# Fitting a nanobody to a bacterial Mut7-C domain-containing protein

How can one binder satisfy greasy side chains, charged groups and exposed backbone within a single small patch? That is the problem posed by this site on a bacterial ubiquitin Mut7-C domain-containing protein, where strands, helices and loops lie close together.

The target sequence is: MPIITFNAFSFLQKKLKQKNIAYSNVTMDLAEGTCVSDLILGLGLTPGDVEVVFINGRVSSTNTIIADQDRIALVPHGTPGPYRVLLGFKNKQPDTLPRSE

The starting nanobody (VHH) is: QLQLVESGGGLVQAGGSLRLSCTASGFGALMGWFRQGPGKEREFVASIYVKDGSTYYADSVKGRFTISRDNAKNTLYLQMNSLKSEDTAVYYCAASVISYSPPQTSENAYAYWGKGTRVTVSS

Structure prediction before any mutation:
Amino acid sequence: MPIITFNAFSFLQKKLKQKNIAYSNVTMDLAEGTCVSDLILGLGLTPGDVEVVFINGRVSSTNTIIADQDRIALVPHGTPGPYRVLLGFKNKQPDTLPRSE
Amino acid sequence: QLQLVESGGGLVQAGGSLRLSCTASGFGALMGWFRQGPGKEREFVASIYVKDGSTYYADSVKGRFTISRDNAKNTLYLQMNSLKSEDTAVYYCAASVISYSPPQTSENAYAYWGKGTRVTVSS
Repeated sequence: MPIITFNAFSFLQKKLKQKNIAYSNVTMDLAEGTCVSDLILGLGLTPGDVEVVFINGRVSSTNTIIADQDRIALVPHGTPGPYRVLLGFKNKQPDTLPRSE
Repeated sequence: QLQLVESGGGLVQAGGSLRLSCTASGFGALMGWFRQGPGKEREFVASIYVKDGSTYYADSVKGRFTISRDNAKNTLYLQMNSLKSEDTAVYYCAASVISYSPPQTSENAYAYWGKGTRVTVSS
């Protein structure tokens, strides 16, 4: 059963707070074989809520199977420009390569 | 994708017992039972943590119902004893891929659901 570190940003924090779900550096146990889209649905979110997924600092597909000790970050649509710069991701295209800051 | 199929529902007299089963294509991190009585909202019944087997029950069923699982058969159970007419409902198996403490009792925290099995308790 994978144990992960979970973070959600911006508008996702408000949605999760309303559900009494922690959203900063949260340790979670996940079912074996869970992909990122399963995690999103399990949190009570929809695919439209999430623009970008980071796994261990890299932009990743929502179909990616989550591994033990993964660090997962969810970023919503409409994230303000300064936060996009801080997170280091390209606008609207997933990138599987590391990004320099 | 988890797929869940309930069975074991039926007609039973008050004071009787019934065992529900839920066959799963795999377990989540948290498994649960919910029920919906006639004209009522769906409500939490019981849950079990897959990792350590810890259980949690709605107050209305504590001491009468027991949730358990068989990992070898990918099967979740609900043993219902001392049944009352108020227990008449459609019973649903549900799963979450996330486990937290305390267990989530809101149906919105469970992403995977069976189609339900009907339990009728006659007086």

Effects on binding are inferred from modelled complexes, so structures and outcomes alike are computed rather than measured. Numbering runs sequentially along each chain and follows no antibody scheme. Each round mutates the running best and is compared with it.

## Round 1: Y100N

Does Y100N push the binder's predicted affinity up or down?

Neither, it seems. Tyrosine rests against target I21, whereas asparagine hydrogen-bonds to the backbone of target T27. The polar contact may offset the lost packing. The start remains the running best.

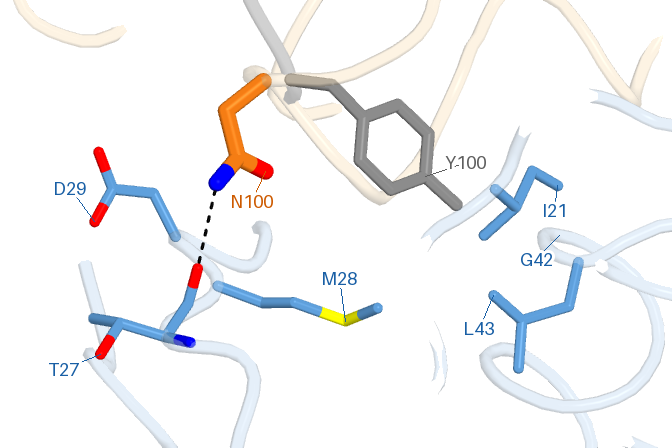
Y100N is shown with the old side chain gray, the new one orange, and target residues including I21 and T27 blue. These views use one predicted model apiece and draw its polar contacts as dashes; the description keeps to bonds found in a majority of the models.

## Round 2: A29L

Assume A29L is introduced. Is binding predicted to drop?

Yes. Alanine touches target M1, but with leucine the model cannot place the binder reliably. There may be too little room for a larger side chain. Alanine stays.

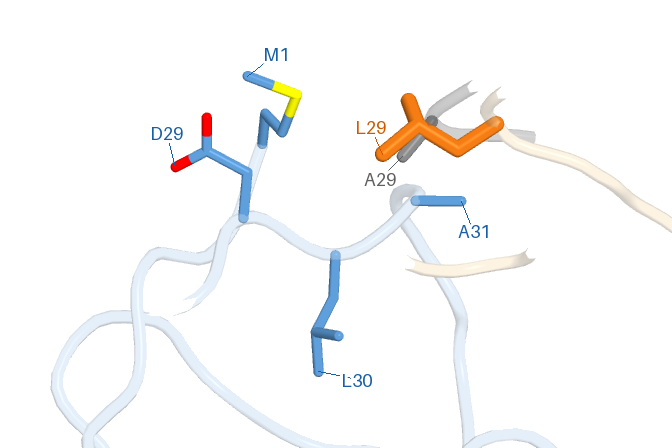
A29L appears beside target M1, D29, L30 and A31.

## Round 3: S96N

Does S96N make a better or a worse binder in the model?

A far better one, and it becomes the running best. Serine has no steady target contact, while asparagine meets target G42 and hydrogen-bonds to its backbone. Glycine leaves its backbone accessible, and the longer side chain probably bridges a gap that serine cannot.

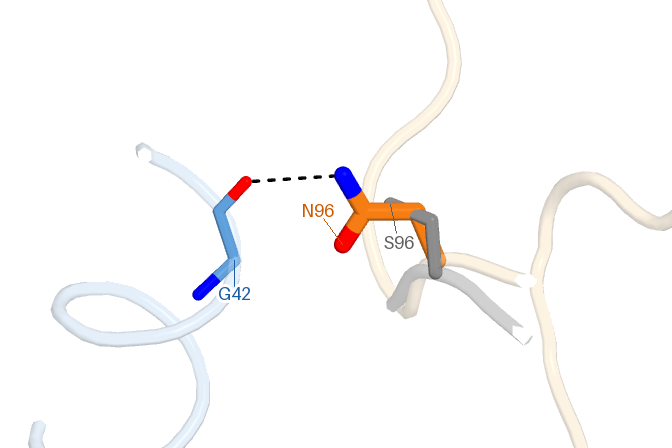
S96N is shown with target G42.

## Round 4: N108D

Which way does N108D move the expected affinity?

Neither way appreciably. Neither residue holds a lasting contact with the target here, so the added charge apparently has little to act on. Asparagine stays.

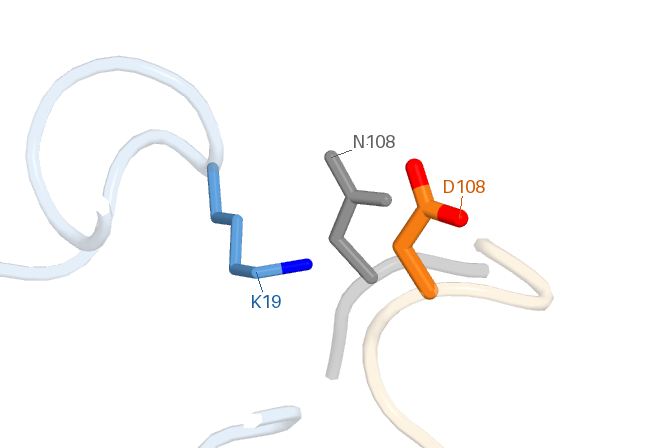
N108D is shown with target K19.

## Round 5: K51R

Suppose K51R is made. Is binding predicted to fall?

No, it is predicted to rise, and R51 is carried forward. Lysine touches target M1 and forms a salt bridge with target D29. Arginine keeps both interactions, packs against target I3 and D29, and hydrogen-bonds to the M1 backbone. Its broad guanidinium group can serve several partners, which seems to outweigh the contacts lost between binder A29 and target M1, and binder I98 and target L39.

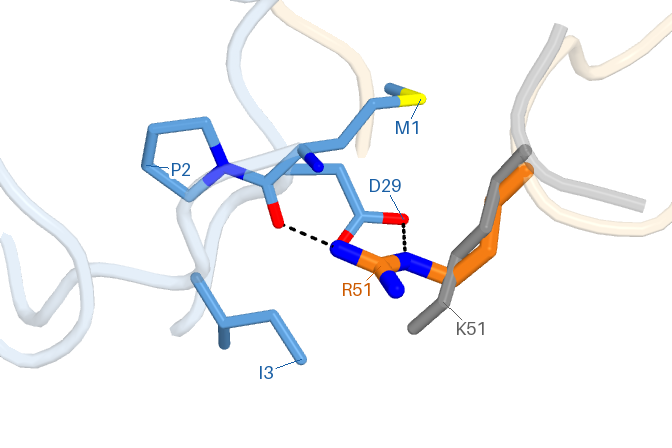
K51R appears among target M1, P2, I3 and D29.

## Round 6: I98H/A111F

Is I98H/A111F predicted to give a better or a worse binder?

A far worse one, so neither mutation is kept. Binder I98 sits against target M28, L30, G42 and L43. Histidine trades L30 for L39 and hydrogen-bonds to the G42 backbone. Phenylalanine adds target L41 to alanine's G42 contact, while binder V97 loses packing against target A31 and D38. A polar ring in a greasy patch may be costly, but so may phenylalanine's bulk.

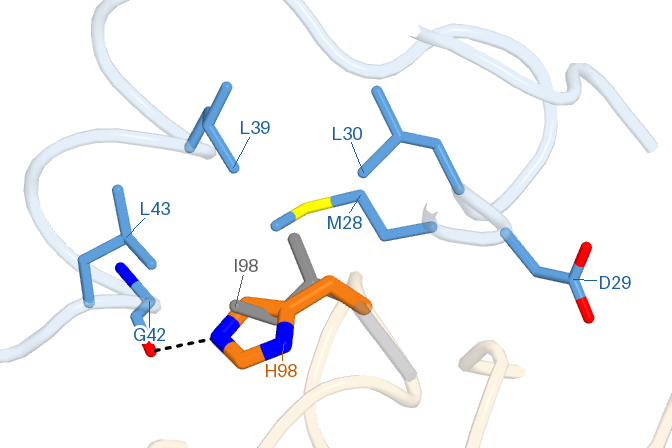
I98H appears among target M28, L30, L39, G42 and L43.

## Round 7: N96T

Does N96T send computed affinity up or down?

Sharply down, so N96 stays. Threonine only grazes target G42 and loses the hydrogen bond to its backbone. Like serine, it is probably too short.

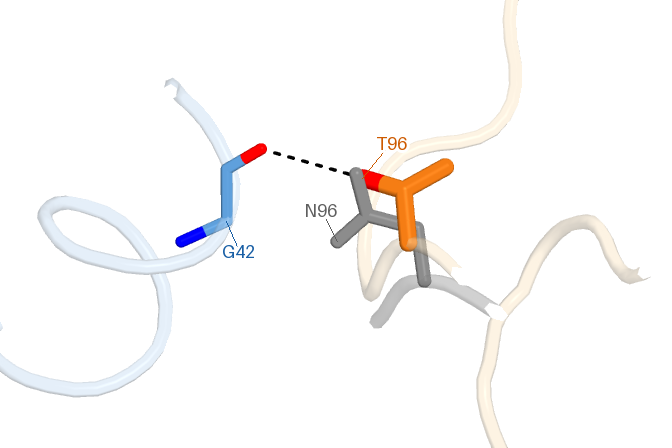
N96T is shown with target G42.

## Round 8: R51L/N108D

With R51L/N108D in place, is binding predicted to drop?

Yes, steeply, and the pair is discarded. Leucine retains only packing against target M1, giving up the backbone hydrogen bond and the contacts with target I3 and D29. Binder N108 by now hydrogen-bonds to the backbone of target K19, which aspartate fails to do. Losing arginine's salt bridge is a plausible cause, though both mutations remove contacts.

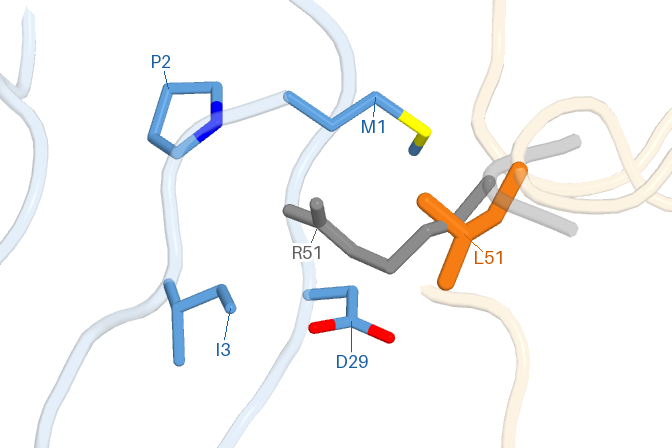
R51L appears among target M1, P2, I3 and D29.

## Round 9: R51N

Does R51N leave the modelled binder better or worse?

Far worse, so R51 stays. Asparagine, like leucine, touches only target M1. Polarity alone seems insufficient without the length and positive charge to pair with target D29.

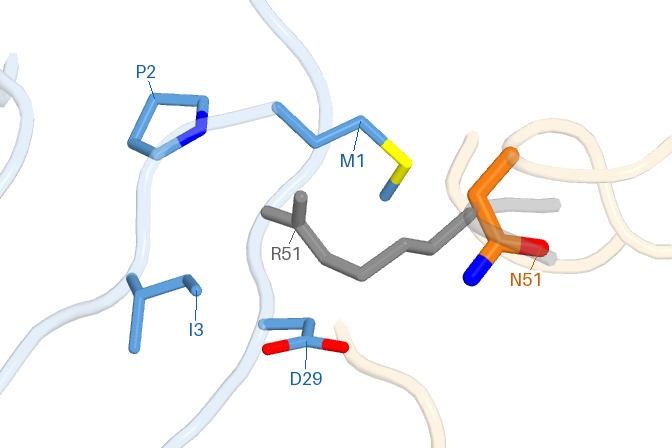
R51N appears among target M1, P2, I3 and D29.

## Round 10: N108D

On the present running best, does N108D raise or lower predicted affinity?

It does neither, and N108 stays. Aspartate loses the hydrogen bond to the backbone of target K19 and merely brushes that residue. The bond thus looks dispensable, which points to R51L as the main cost in round 8.

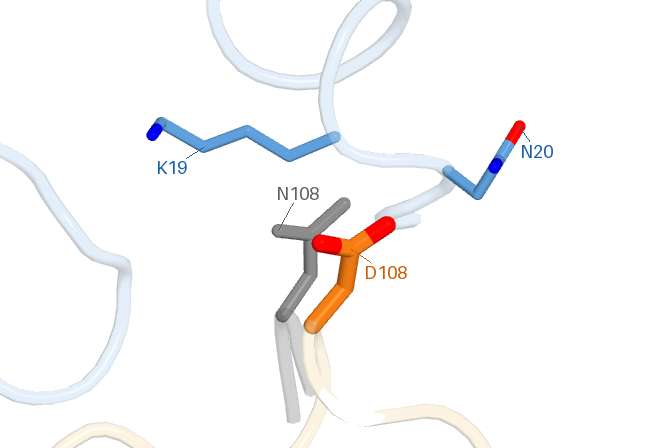
N108D is shown with target K19 and N20.

## Round 11: N96D/Y100M

Assume N96D/Y100M is introduced. Is binding expected to weaken?

Yes, greatly, and neither mutation is kept. Methionine preserves tyrosine's contacts with target I21 and M28. Aspartate still touches target G42 but loses the hydrogen bond, plausibly because a carboxylate cannot donate to a backbone carbonyl. That casts suspicion on N96D without isolating it.

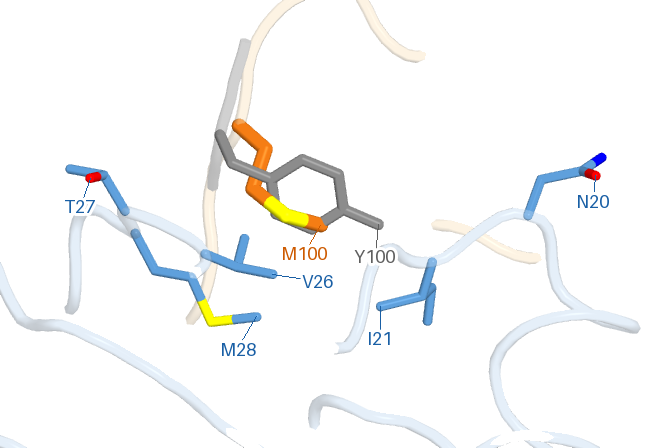
Y100M appears beside target I21, V26 and M28.

## Round 12: S99N

Is the binder predicted to be better or worse with S99N?

Worse, so serine stays. Both residues make the same backbone-to-backbone hydrogen bond with target D29. Nearby, binder V97 loses packing against target A31 while binder I98 regains target L39. The larger side chain may shift the loop, but the contacts give no clear explanation.

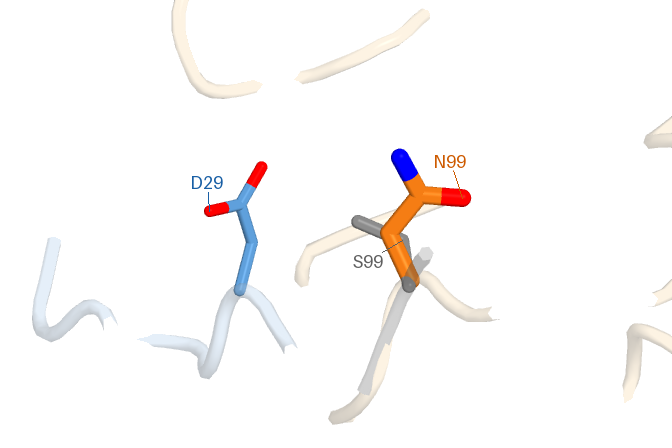
S99N is shown with target D29.

## Round 13: Y49R

Does Y49R push modelled affinity up or down?

Up, and R49 joins the running best. Tyrosine has no stable partner on the target, whereas arginine forms a salt bridge with target D29, which also pairs with binder R51. This added attraction seems to outweigh the contact lost between binder I98 and target G42.

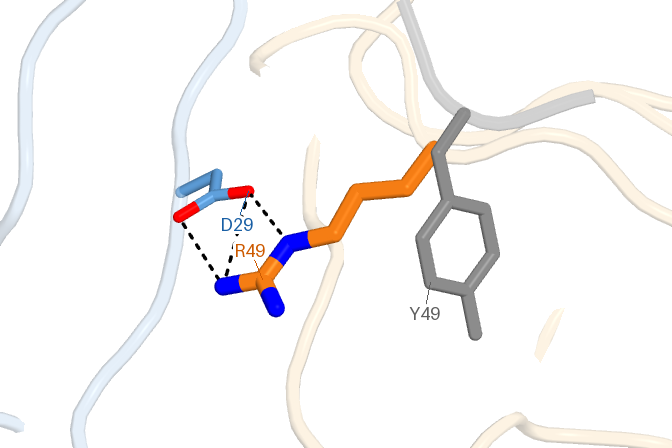
Y49R is shown with target D29.

## Round 14: Y100M

Suppose Y100M is made alone. Is binding predicted to drop?

No, it is predicted to stay level, and tyrosine remains. Methionine keeps the packing against target V26 and M28 and adds target I21, so the aromatic ring appears unnecessary. Although the background differs, this suggests that N96D accounts for the loss in round 11.

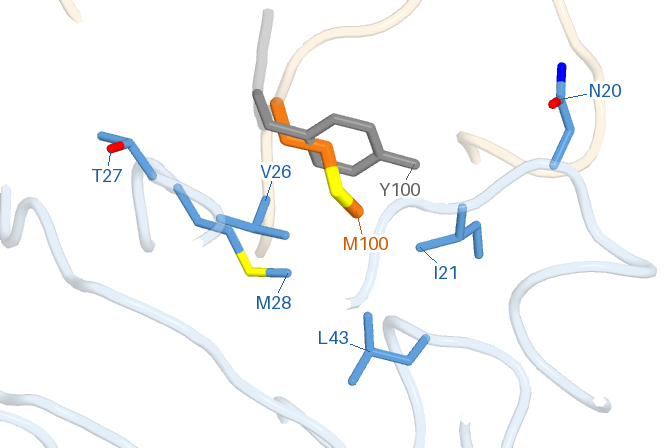
Y100M appears beside target I21, V26, M28 and L43.

## Round 15: G28T/P102Y

Does G28T/P102Y yield a better or a worse predicted binder?

A better one, and both mutations are carried forward. Binder position 28 only skims target M1 and A31 before and after, and position 102 makes no steady contact either way. Elsewhere, binder F27 meets target E32, binder A29 shifts from target D29 to A31, and binder R51 recovers a lapsed hydrogen bond to the target M1 backbone. The benefit may come indirectly through loop shape, and neither mutation can be credited alone.

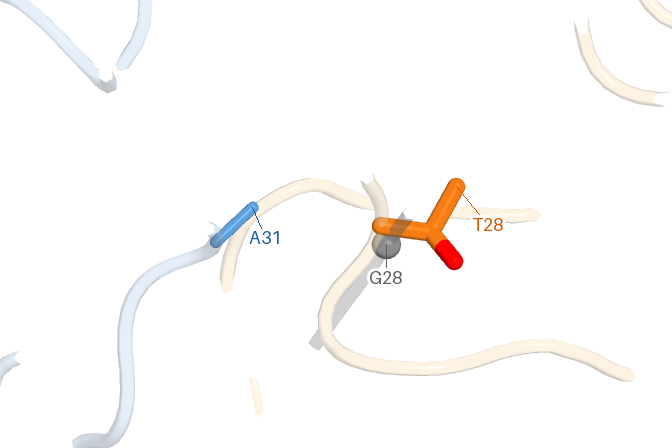
G28T is shown with target A31.

## Round 16: R49K/V97W

In which direction does R49K/V97W move computed affinity?

Far down, and the pair is dropped. In the running best, R49 pairs with target D29, while binder V97 lies against target A31 and T34 and bonds backbone to backbone with A31. The variant has no trustworthy docked arrangement. Tryptophan may be too large, though a cost from lysine cannot be excluded.

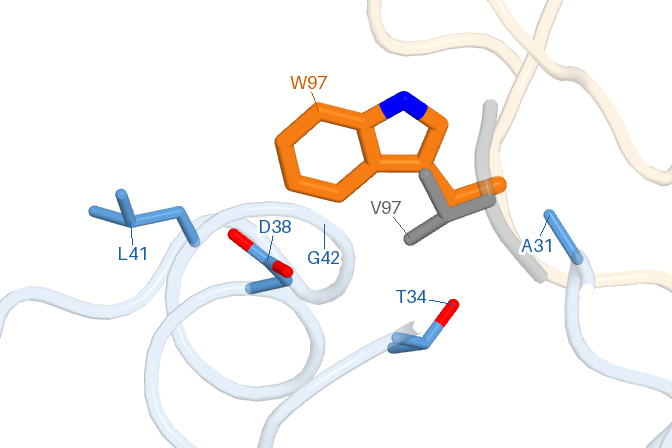
V97W appears among target A31, T34, D38, L41 and G42.

## Round 17: V97L/N108T

If V97L/N108T is introduced, is binding predicted to fall?

Yes, so the running best is unchanged. Leucine keeps the backbone bond to target A31 but exchanges target T34 for D38, and binder A29 slips from target A31 to D29. Threonine preserves the bond to the target K19 backbone. A poorer fit for leucine is plausible, but the two effects are not separated.

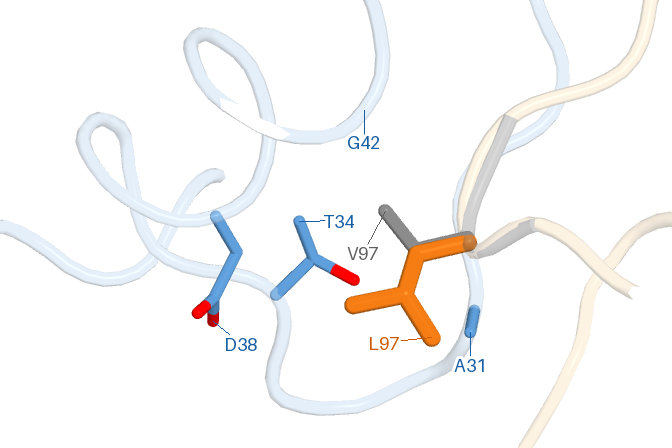
V97L appears among target A31, T34, D38 and G42.

## Round 18: S99G

Does S99G make the modelled binder better or worse?

Neither; it stays comparable, and serine is retained. Glycine keeps the backbone hydrogen bond with target D29, although binder I98 loses touch with target L30. Position 99 seems to work through its main chain, tolerating the loss of a side chain better than the larger asparagine.

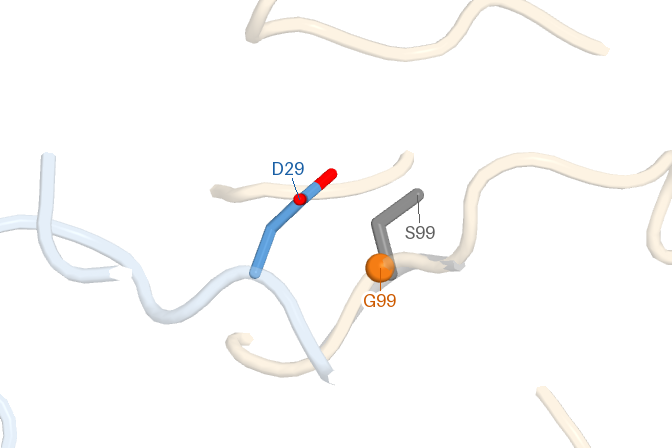
S99G is shown with target D29.

## What this target wants from a binder

The best design overall carries G28T/Y49R/K51R/S96N/P102Y. It is predicted to bind far better than the start, with a confidently modelled interface.

Its sequence is: QLQLVESGGGLVQAGGSLRLSCTASGFTALMGWFRQGPGKEREFVASIRVRDGSTYYADSVKGRFTISRDNAKNTLYLQMNSLKSEDTAVYYCAANVISYSYPQTSENAYAYWGKGTRVTVSS

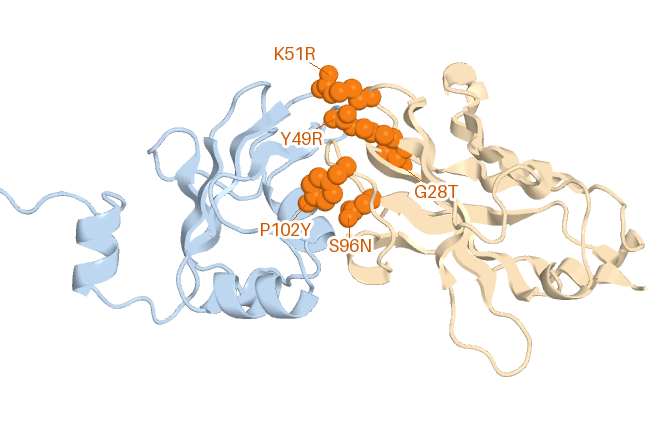
The final complex shows the target in pale blue and the binder in pale orange, with side chains that differ from the start as orange spheres.

The predictions favor arginines at binder positions 49 and 51, converging on target D29, and asparagine at binder position 96, apparently for its ability to reach and donate to the target G42 backbone. They also favor keeping binder V97 against target A31 and T34, and binder I98 in the hydrophobic patch of target M28, L30, L39 and L43, although both positions are tested only in paired mutations.

The main chain at binder positions 97 and 99 pairs with target A31 and D29, and small residues suit binder positions 29 and 99. Binder positions 100 and 108 are more forgiving, while binder T28 and Y102 are supported only as a pair.

The predictions argue against shorter, uncharged residues at binder position 51, short hydroxyl side chains or probably an acid at 96, and extra bulk at 29 or 99. More tentatively, they disfavor larger residues at 97 and a polar ring at 98.